# Mutating a minibinder against NarJ

The target is the probable nitrate reductase molybdenum cofactor assembly chaperone NarJ of Bacillus subtilis.

Target sequence: MNTTDRQITFSALSCLLSYPDEEWRAELPDWKALIQEIGNRQIREKLLHFFETSASYSPEALIEHYVYTFDFGKKTNMYVTYFNSGEQRERGIELLHLKNTYEQSGFLPTEKELPDYLPLMLEFAAAAEIEAARSVFEKYLSNVRELASRLEKNDSIYAELLHVLLAALENIGVRESVEGAVQA

Starting binder sequence: SKKAVIERLLKRIESEPDPDAREAVRQFIAAVQNGELDLTEDEIERGVDFIIAFFRMQKKAARRLYRQ

The predicted pose of the binder on its target:
């Protein structure tokens, strides 16, 4: 996957996984035009299929689906470290590590979002050097897989976007971290 | 002609507010003019359109991270 395809894929995923308001809908034609030029056929076709699936919903029904899935779904939220531990202290350490990763790459994350918010992580993966993009997801690859699995079980249209994310991570060479592999 | 299309596109890009998009378009057009890229008039215009759209949508996607 070349740099341009990576940038389009991760930035599109960041935006498509955001709340589907009027601005989100107004941006779809521009995203669709860029996605058509992605060289990777699997990623391109899955992203384009999401536009077809989302179009089968009224705007109100799509918002309802999003809120039900990510705001009320106890096991399908967008905060990647939410389910890693039963203690807030341990999650606080992971959040600080993510913030430090962004800052070491020359980015200052907004104070208005937690640094493990998936659309924010995707913004980073689009904008940063490829090595930094790999490193932010290596530690959380299993979390992304689990979220995808839970979305599939719920028959959510967002499962397809998580499958695109997993395919893109594989294509840029993301592997589970050595730390995570030892614990298995 | 390619020369006329290029002149129109270079004039058009001067009104593009994003300096990174303008520089990328200038480099693309220079490669066409130097013979490094052998493109039709339509391919040149589509290439410029893609570059502008790419930079616009990358800027729109940058919502939560600030480059220092």
């Amino acid at each position: 996957m070349n740099t341009t395809d990576r940038q389009i894929t991760f930035s599109a995923l960041s935006c498509l996984l955001s709340y589907p308001d009027e601005e989100w809908r107004a941006e779809l034609p521009d995203w669709k035009a860029l996605i058509q030029e992605i060289g990777n056929r699997q990623i391109r076709e899955k992203l384009l299929h999401f536009f077809e699936t989302s179009a089968s919903y009224s705007p109100e029904a799509l918002i309802e689906h999003y809120v039900y899935t990510f705001d009320f779904g106890k096991k399908t939220n967008m905060y990647v470290t939410y389910f890693n531990s039963g203690e807030q202290r341990e999650r606080g350490i992971e959040l600080l590590h993510l913030k430090n990763t962004y800052e070491q790459s020359g980015f200052l994350p907004t104070e208005k979002e937690l640094p493990d918010y998936l659309p924010l992580m995707l913004e980073f993966a689009a904008a940063a050097e490829i090595e930094a993009a790999r490193s932010v997801f290596e530690k959380y690859l299993s979390n992304v897989r689990e979220l995808a699995s839970r979305l599939e079980k719920n028959d959510s249209i967002y499962a397809e976007l998580l499958h695109v994310l997993l395919a893109a991570l594989e294509n840029i060479g993301v592997r589970e971290s050595v730390e995570g592999a030892v614990q298995a | 002609s390619k020369k006329a299309v290029i002149e129109r596109l270079l004039k058009r890009i001067e009104s593009e507010p994003d300096p990174d998009a303008r520089e990328a378009v200038r480099q693309f057009i220079a490669a066409v003019q130097n013979g490094e890229l052998d493109l039709t008039e339509d391919e040149i215009e589509r290439g410029v359109d893609f570059i502008i759209a790419f930079f616009r949508m990358q800027k729109k996607a940058a919502r939560r991270l600030y480059r220092q």

All structures and binding outcomes here are computed predictions, untested by experiment.

## The third helix and its tail

Problem 1. The binder mutations F50W and Q58N would impair predicted recognition of the target. True?

Solution. True, and severely, so the starting sequence remains the working design. In the binder's third helix, Phe50 rests against target Thr4, Ile8, Leu34 and Glu37, while Gln58 hydrogen-bonds to target Ser11. The variant cannot be placed reliably. Tryptophan may be too bulky, or asparagine too short.

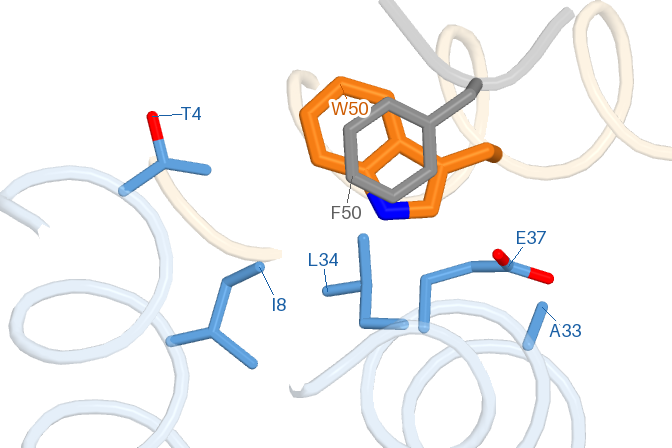
F50W, with the old side chain gray, the new one orange, and target Thr4, Ile8, Leu34 and Glu37 blue. Throughout, dashed lines are the polar contacts of just the one model drawn; a bond that most other predictions lack is treated as absent in the text.

Problem 2. Do F54H and L65Y improve predicted binding?

Solution. No, they make it worse and are dropped. His54 gives up the helix's packing at this position against target Thr4, Gln7 and Ile8. In the tail, Tyr65 leaves leucine's target partners Tyr102, Phe107, Pro109 and Phe124 for Glu113, Tyr117 and Pro119, and the binder shifts. Added polarity may suit these largely nonpolar sites poorly.

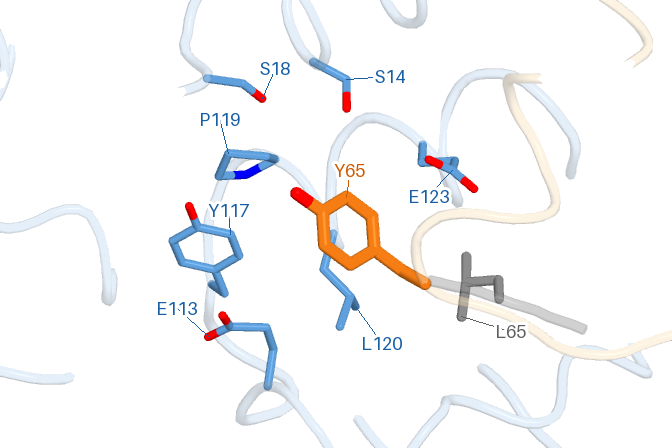
L65Y beside target Glu113, Tyr117, Pro119, Leu120 and Glu123.

Problem 3. Could R64S and Q68H give the binder a tighter hold?

Solution. No, the predicted hold stays similar, and neither is kept. Ser64, at the helix's end, replaces a salt bridge to target Glu123 with a hydrogen bond. Both new residues retain backbone bonds, to target Thr110 and Gly106 respectively, which may explain the tolerance.

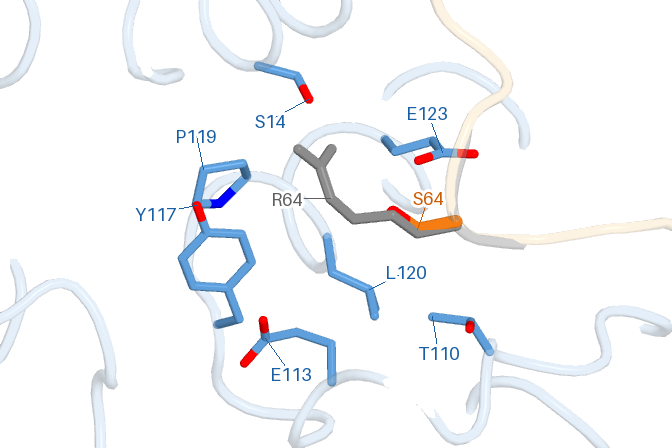
R64S beside target Thr110, Tyr117, Leu120 and Glu123.

Problem 4. For the M57S and K60N variant, indicate the direction of any change in binding.

Solution. Sharply downward in the prediction, so both are discarded. Binder Met57 lies against target Glu27, Asp30, Trp31 and Leu34, whereas binder Lys60 only grazes that glutamate. No dependable complex emerges. Small, polar serine probably cannot replace methionine's packing, although K60N may contribute.

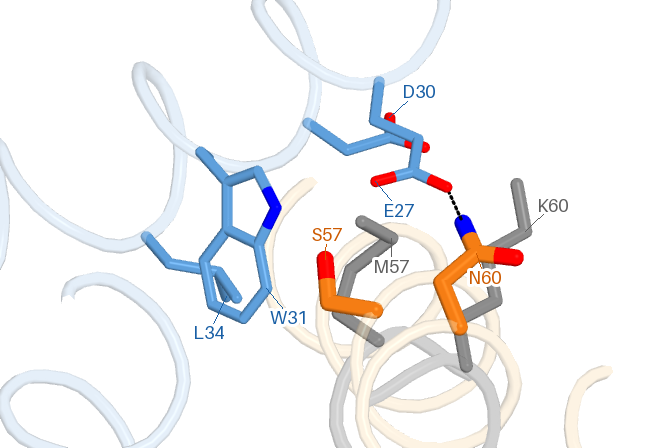
M57S and K60N beside target Glu27, Asp30, Trp31 and Leu34.

## The margins and charged contacts

Problem 5. I13V and A62G would impair predicted recognition. True?

Solution. Not true; modelled recognition improves greatly, and both enter the working design. Binder position 13, in the first helix, has no lasting target contact, and position 62 only brushes target Glu123, so local contacts do not explain the gain. The third helix seems to resettle: its Arg46 gains a salt bridge to target Glu37, its Ala53 meets target Asp30, and its Phe54 moves onto target Leu34.

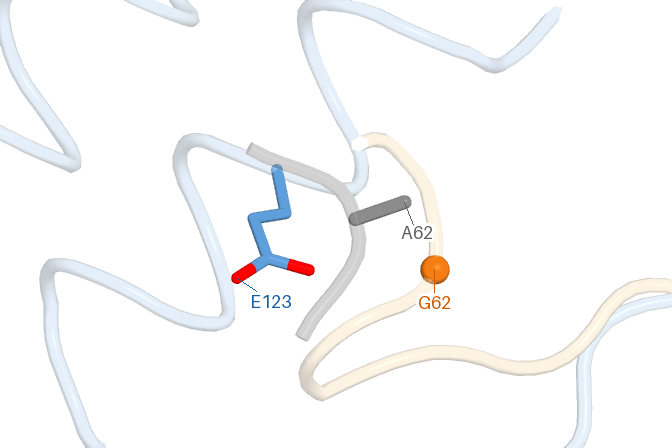
A62G beside target Glu123.

Problem 6. Do R46N and R64Q improve binding?

Solution. No, predicted binding worsens, and both arginines stay. The neutral replacements lose salt bridges to target Glu37 and Glu123 respectively, although binder Arg63 forms others. Since serine is tolerated at binder position 64, losing Arg46 may matter more, but neither mutation is isolated.

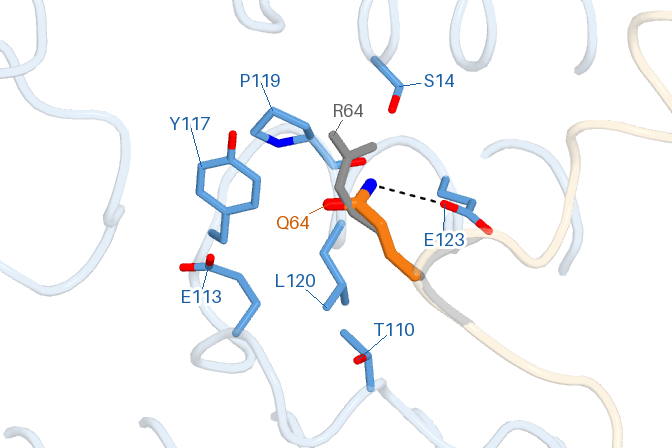
R64Q beside target Thr110, Tyr117, Pro119 and Glu123.

Problem 7. Could E16D and G62A tighten the hold?

Solution. No, the computed hold is looser, and the pair is rejected. Binder loop position 16 has no persistent target contact, and position 62 still only skims target Glu123. The helix partly reverts, with its Phe54 returning to target Thr4 and Gln7 and its Arg46 leaving target Glu37. Either mutation could cause this indirectly.

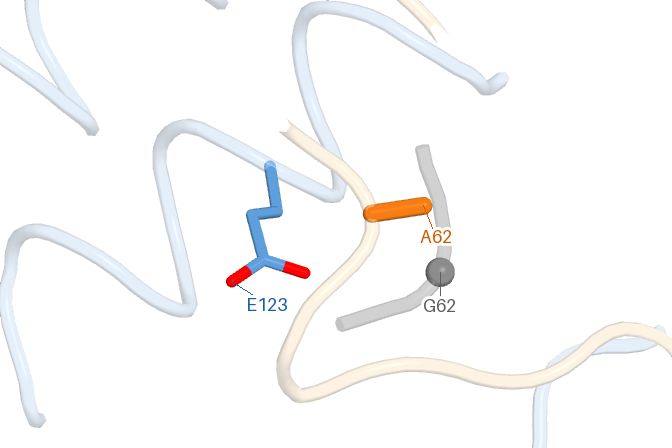
G62A beside target Glu123.

Problem 8. In which direction, if any, do A53G and R63E move binding?

Solution. Downward: predicted binding deteriorates, so the working design stands. Binder Gly53 lacks the methyl group that meets target Asp30 and Leu34. Binder Glu63 brings negative charge near target Glu23 and Glu123. Lost packing and repulsion are both plausible causes.

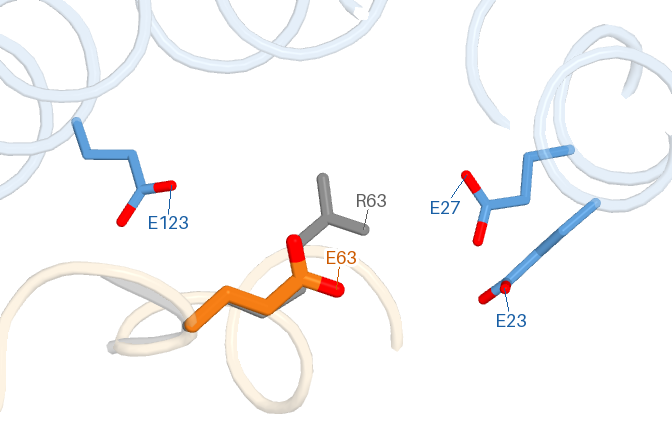
R63E beside target Glu23, Glu27 and Glu123.

## The tail pocket and neighbouring helix face

Problem 9. F54Y and L65W would impair recognition. True?

Solution. Not true; predicted recognition improves slightly, and both join the working design. Binder Tyr54 stays against target Leu34 and adds a hydrogen bond to target Gln7. Binder Trp65 occupies the pocket around target Phe107, Pro109, Leu120 and Phe124, trading target Tyr102 for Leu108. The new hydroxyl or the broader ring could account for the gain.

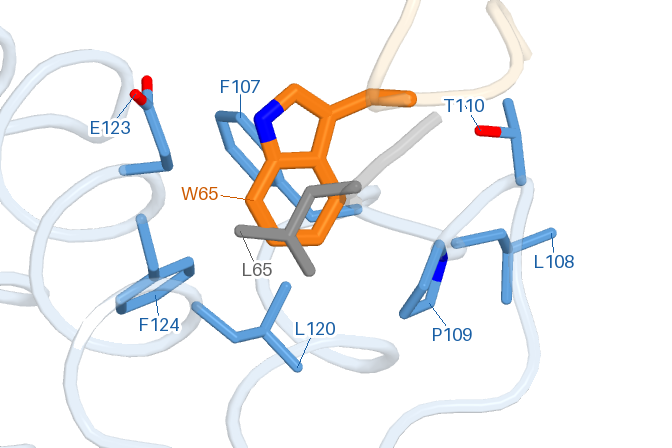
L65W beside target Phe107, Leu108, Pro109, Leu120 and Phe124.

Problem 10. Do Q27E and A61I improve binding?

Solution. No, the prediction is roughly neutral, and the pair is not adopted. Binder position 27, in the second helix, makes no regular target contact. The larger Ile61 reaches target Gln7 and Ala127, but binder Arg63 and Arg64 lose backbone bonds to target Thr110, perhaps cancelling any benefit.

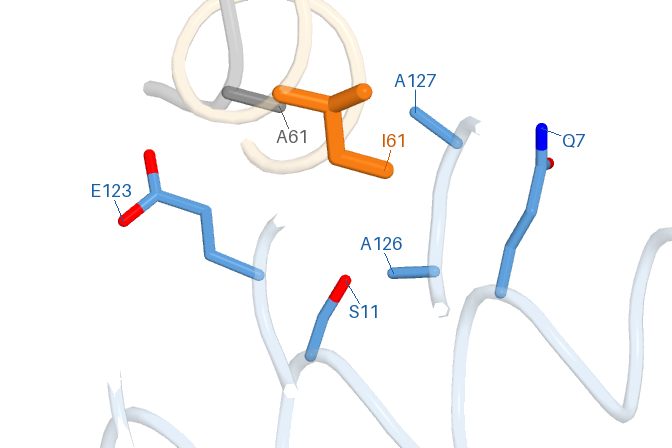
A61I beside target Gln7, Ser11, Glu123 and Ala127.

Problem 11. Could Q27E and G62A give a tighter hold?

Solution. Yes, a slightly tighter hold is predicted, and both are carried forward. Neither residue consistently touches the target, and binder Arg64 merely loses packing against target Glu123, so contacts leave the gain unexplained. Compared with trial 7, this suggests that position 62 has no fixed preference for glycine.

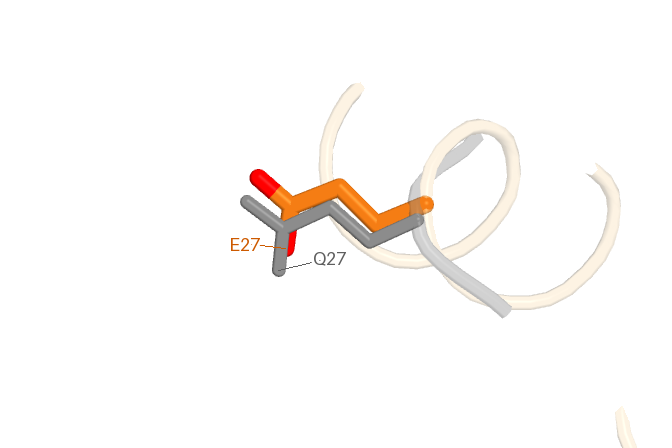
Q27E, with no target residue near enough to draw.

Problem 12. For Y54W with K60I, indicate the direction of any binding change.

Solution. Downward, as modelled, and neither is retained. Binder Trp54 spreads over target Thr4, Gln7, Ile8 and Leu34, and binder Ile60 meets target Glu27 and Trp31. However, the lysine's salt bridge to target Glu27 disappears, as does binder Gln58's hydrogen bond to target Gln7. The extra packing apparently fails to repay the polar losses.

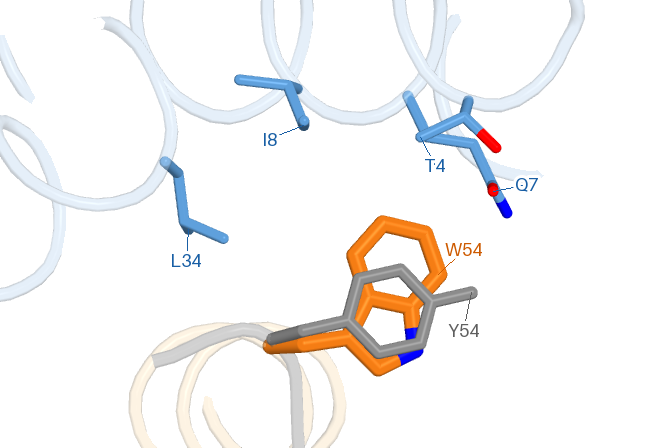
Y54W beside target Thr4, Gln7, Ile8 and Leu34.

Problem 13. R63Y and W65V would impair recognition. True?

Solution. True, predicted recognition suffers, and the working design is unchanged. Binder Val65 does not reach target Phe107 and Leu108, suggesting that it underfills the pocket. Binder Tyr63 also exchanges a backbone bond with target Thr110 for one with Glu123, so the cause may be shared.

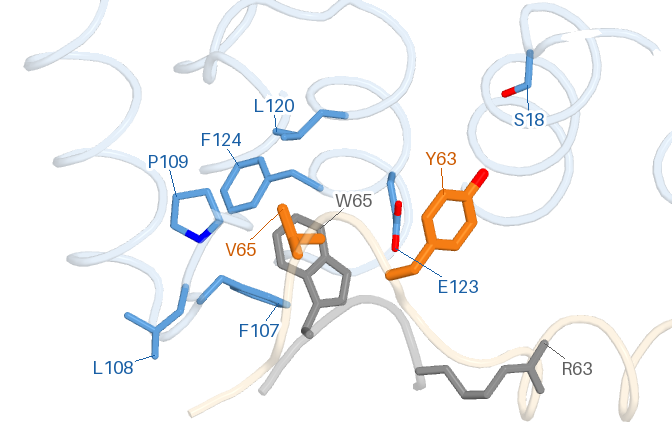
W65V and R63Y beside target Phe107, Leu108, Glu123 and Phe124.

Problem 14. Do W65F and Y66G improve binding?

Solution. No, computed binding is about the same, and neither is kept. Binder Phe65 retains most pocket contacts and adds target Tyr102. Binder Gly66 loses tyrosine's packing but preserves the backbone bond to target Leu108. A filled pocket and a paired backbone may be enough here.

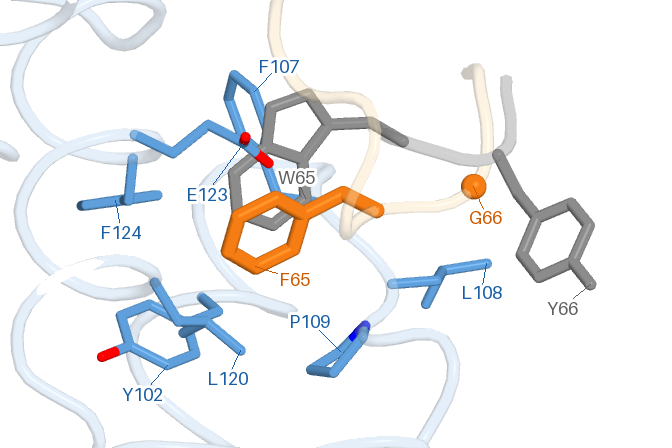
W65F and Y66G beside target Tyr102, Phe107, Leu108 and Phe124.

## Polar contacts along the helix

Problem 15. Could D49F and K60V tighten the binder's hold?

Solution. No, a far looser hold is expected, and both are dropped. Binder Asp49 scarcely meets target Ala33, while binder Lys60 pairs with target Glu27. The variant has no trustworthy placement. Valine removes that charge pair and favors helices less, though the bulky Phe49 could also interfere.

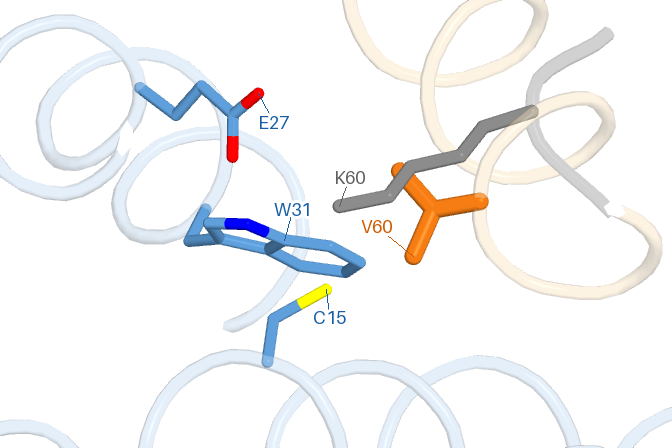
K60V beside target Cys15, Glu27 and Trp31.

Problem 16. Which way, if at all, does binding move with Y54H and Q58Y?

Solution. Steeply downward in the prediction, so both are rejected. Binder position 54 makes only glancing contact before and after. Tyr58 loses the hydrogen bond to target Gln7, and binder Phe50 and Met57 come away from target Ile8. A large ring replacing glutamine may unseat the helix, though histidine could share the blame.

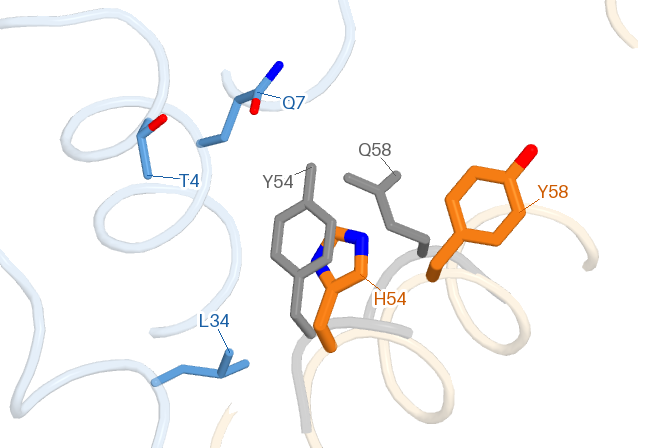
Y54H and Q58Y beside target Thr4, Gln7 and Leu34.

Problem 17. K60E and R64E would impair recognition. True?

Solution. True, predicted recognition is greatly impaired, and neither is adopted. Salt bridges to target Glu27 and Glu113 vanish along with backbone bonds to target Thr110, and the binder sits differently. The acidic target surface probably repels the new glutamates.

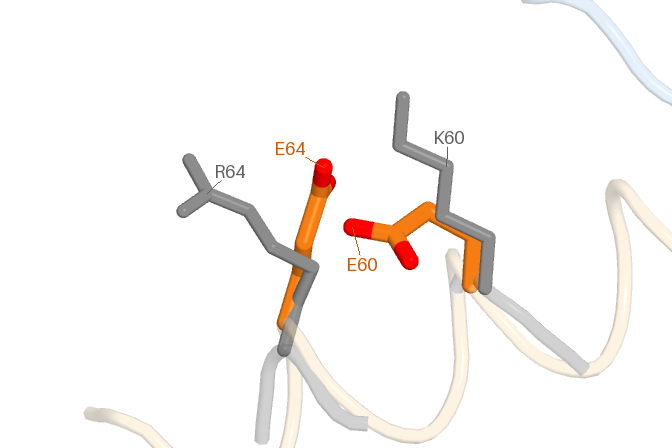
R64E and K60E, with the old binder laid onto the new pose and no target residue near enough to draw.

## The whole interface

The best design carries I13V, Q27E, F54Y and L65W, with position 62 back at alanine. Its interface is confidently modelled, and it is predicted to bind far better than the start.

Final binder sequence: SKKAVIERLLKRVESEPDPDAREAVREFIAAVQNGELDLTEDEIERGVDFIIAYFRMQKKAARRWYRQ

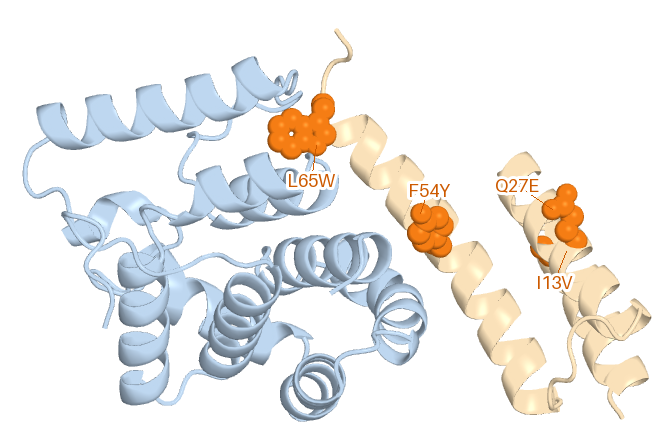
The final complex, with the target pale blue, the binder pale orange, and side chains that differ from the start as orange spheres.

The predictions favor a helix whose nonpolar Phe50, Ala53 and Met57 cover the target patch around Ile8, Trp31 and Leu34, with binder Gln58 supplying a hydrogen bond to target Gln7. Positive side chains suit the surrounding acids: binder Arg46, Arg56, Lys60 and Arg64 pair with target Glu37, Asp30, Glu27 and Glu113 respectively. In the tail, they favor tryptophan, phenylalanine or leucine at position 65, in the pocket around target Phe107 and Phe124, flanked by backbone bonds to target Leu108 and Thr110.

Because the mutations come in pairs, individual warnings remain inferences. The predictions discourage acidic residues at binder positions 60, 63 and 64, replacement of Gln58 or Lys60, smaller side chains at 53 and 57, tryptophan at 50 or 54, histidine at 54, and valine or tyrosine at 65.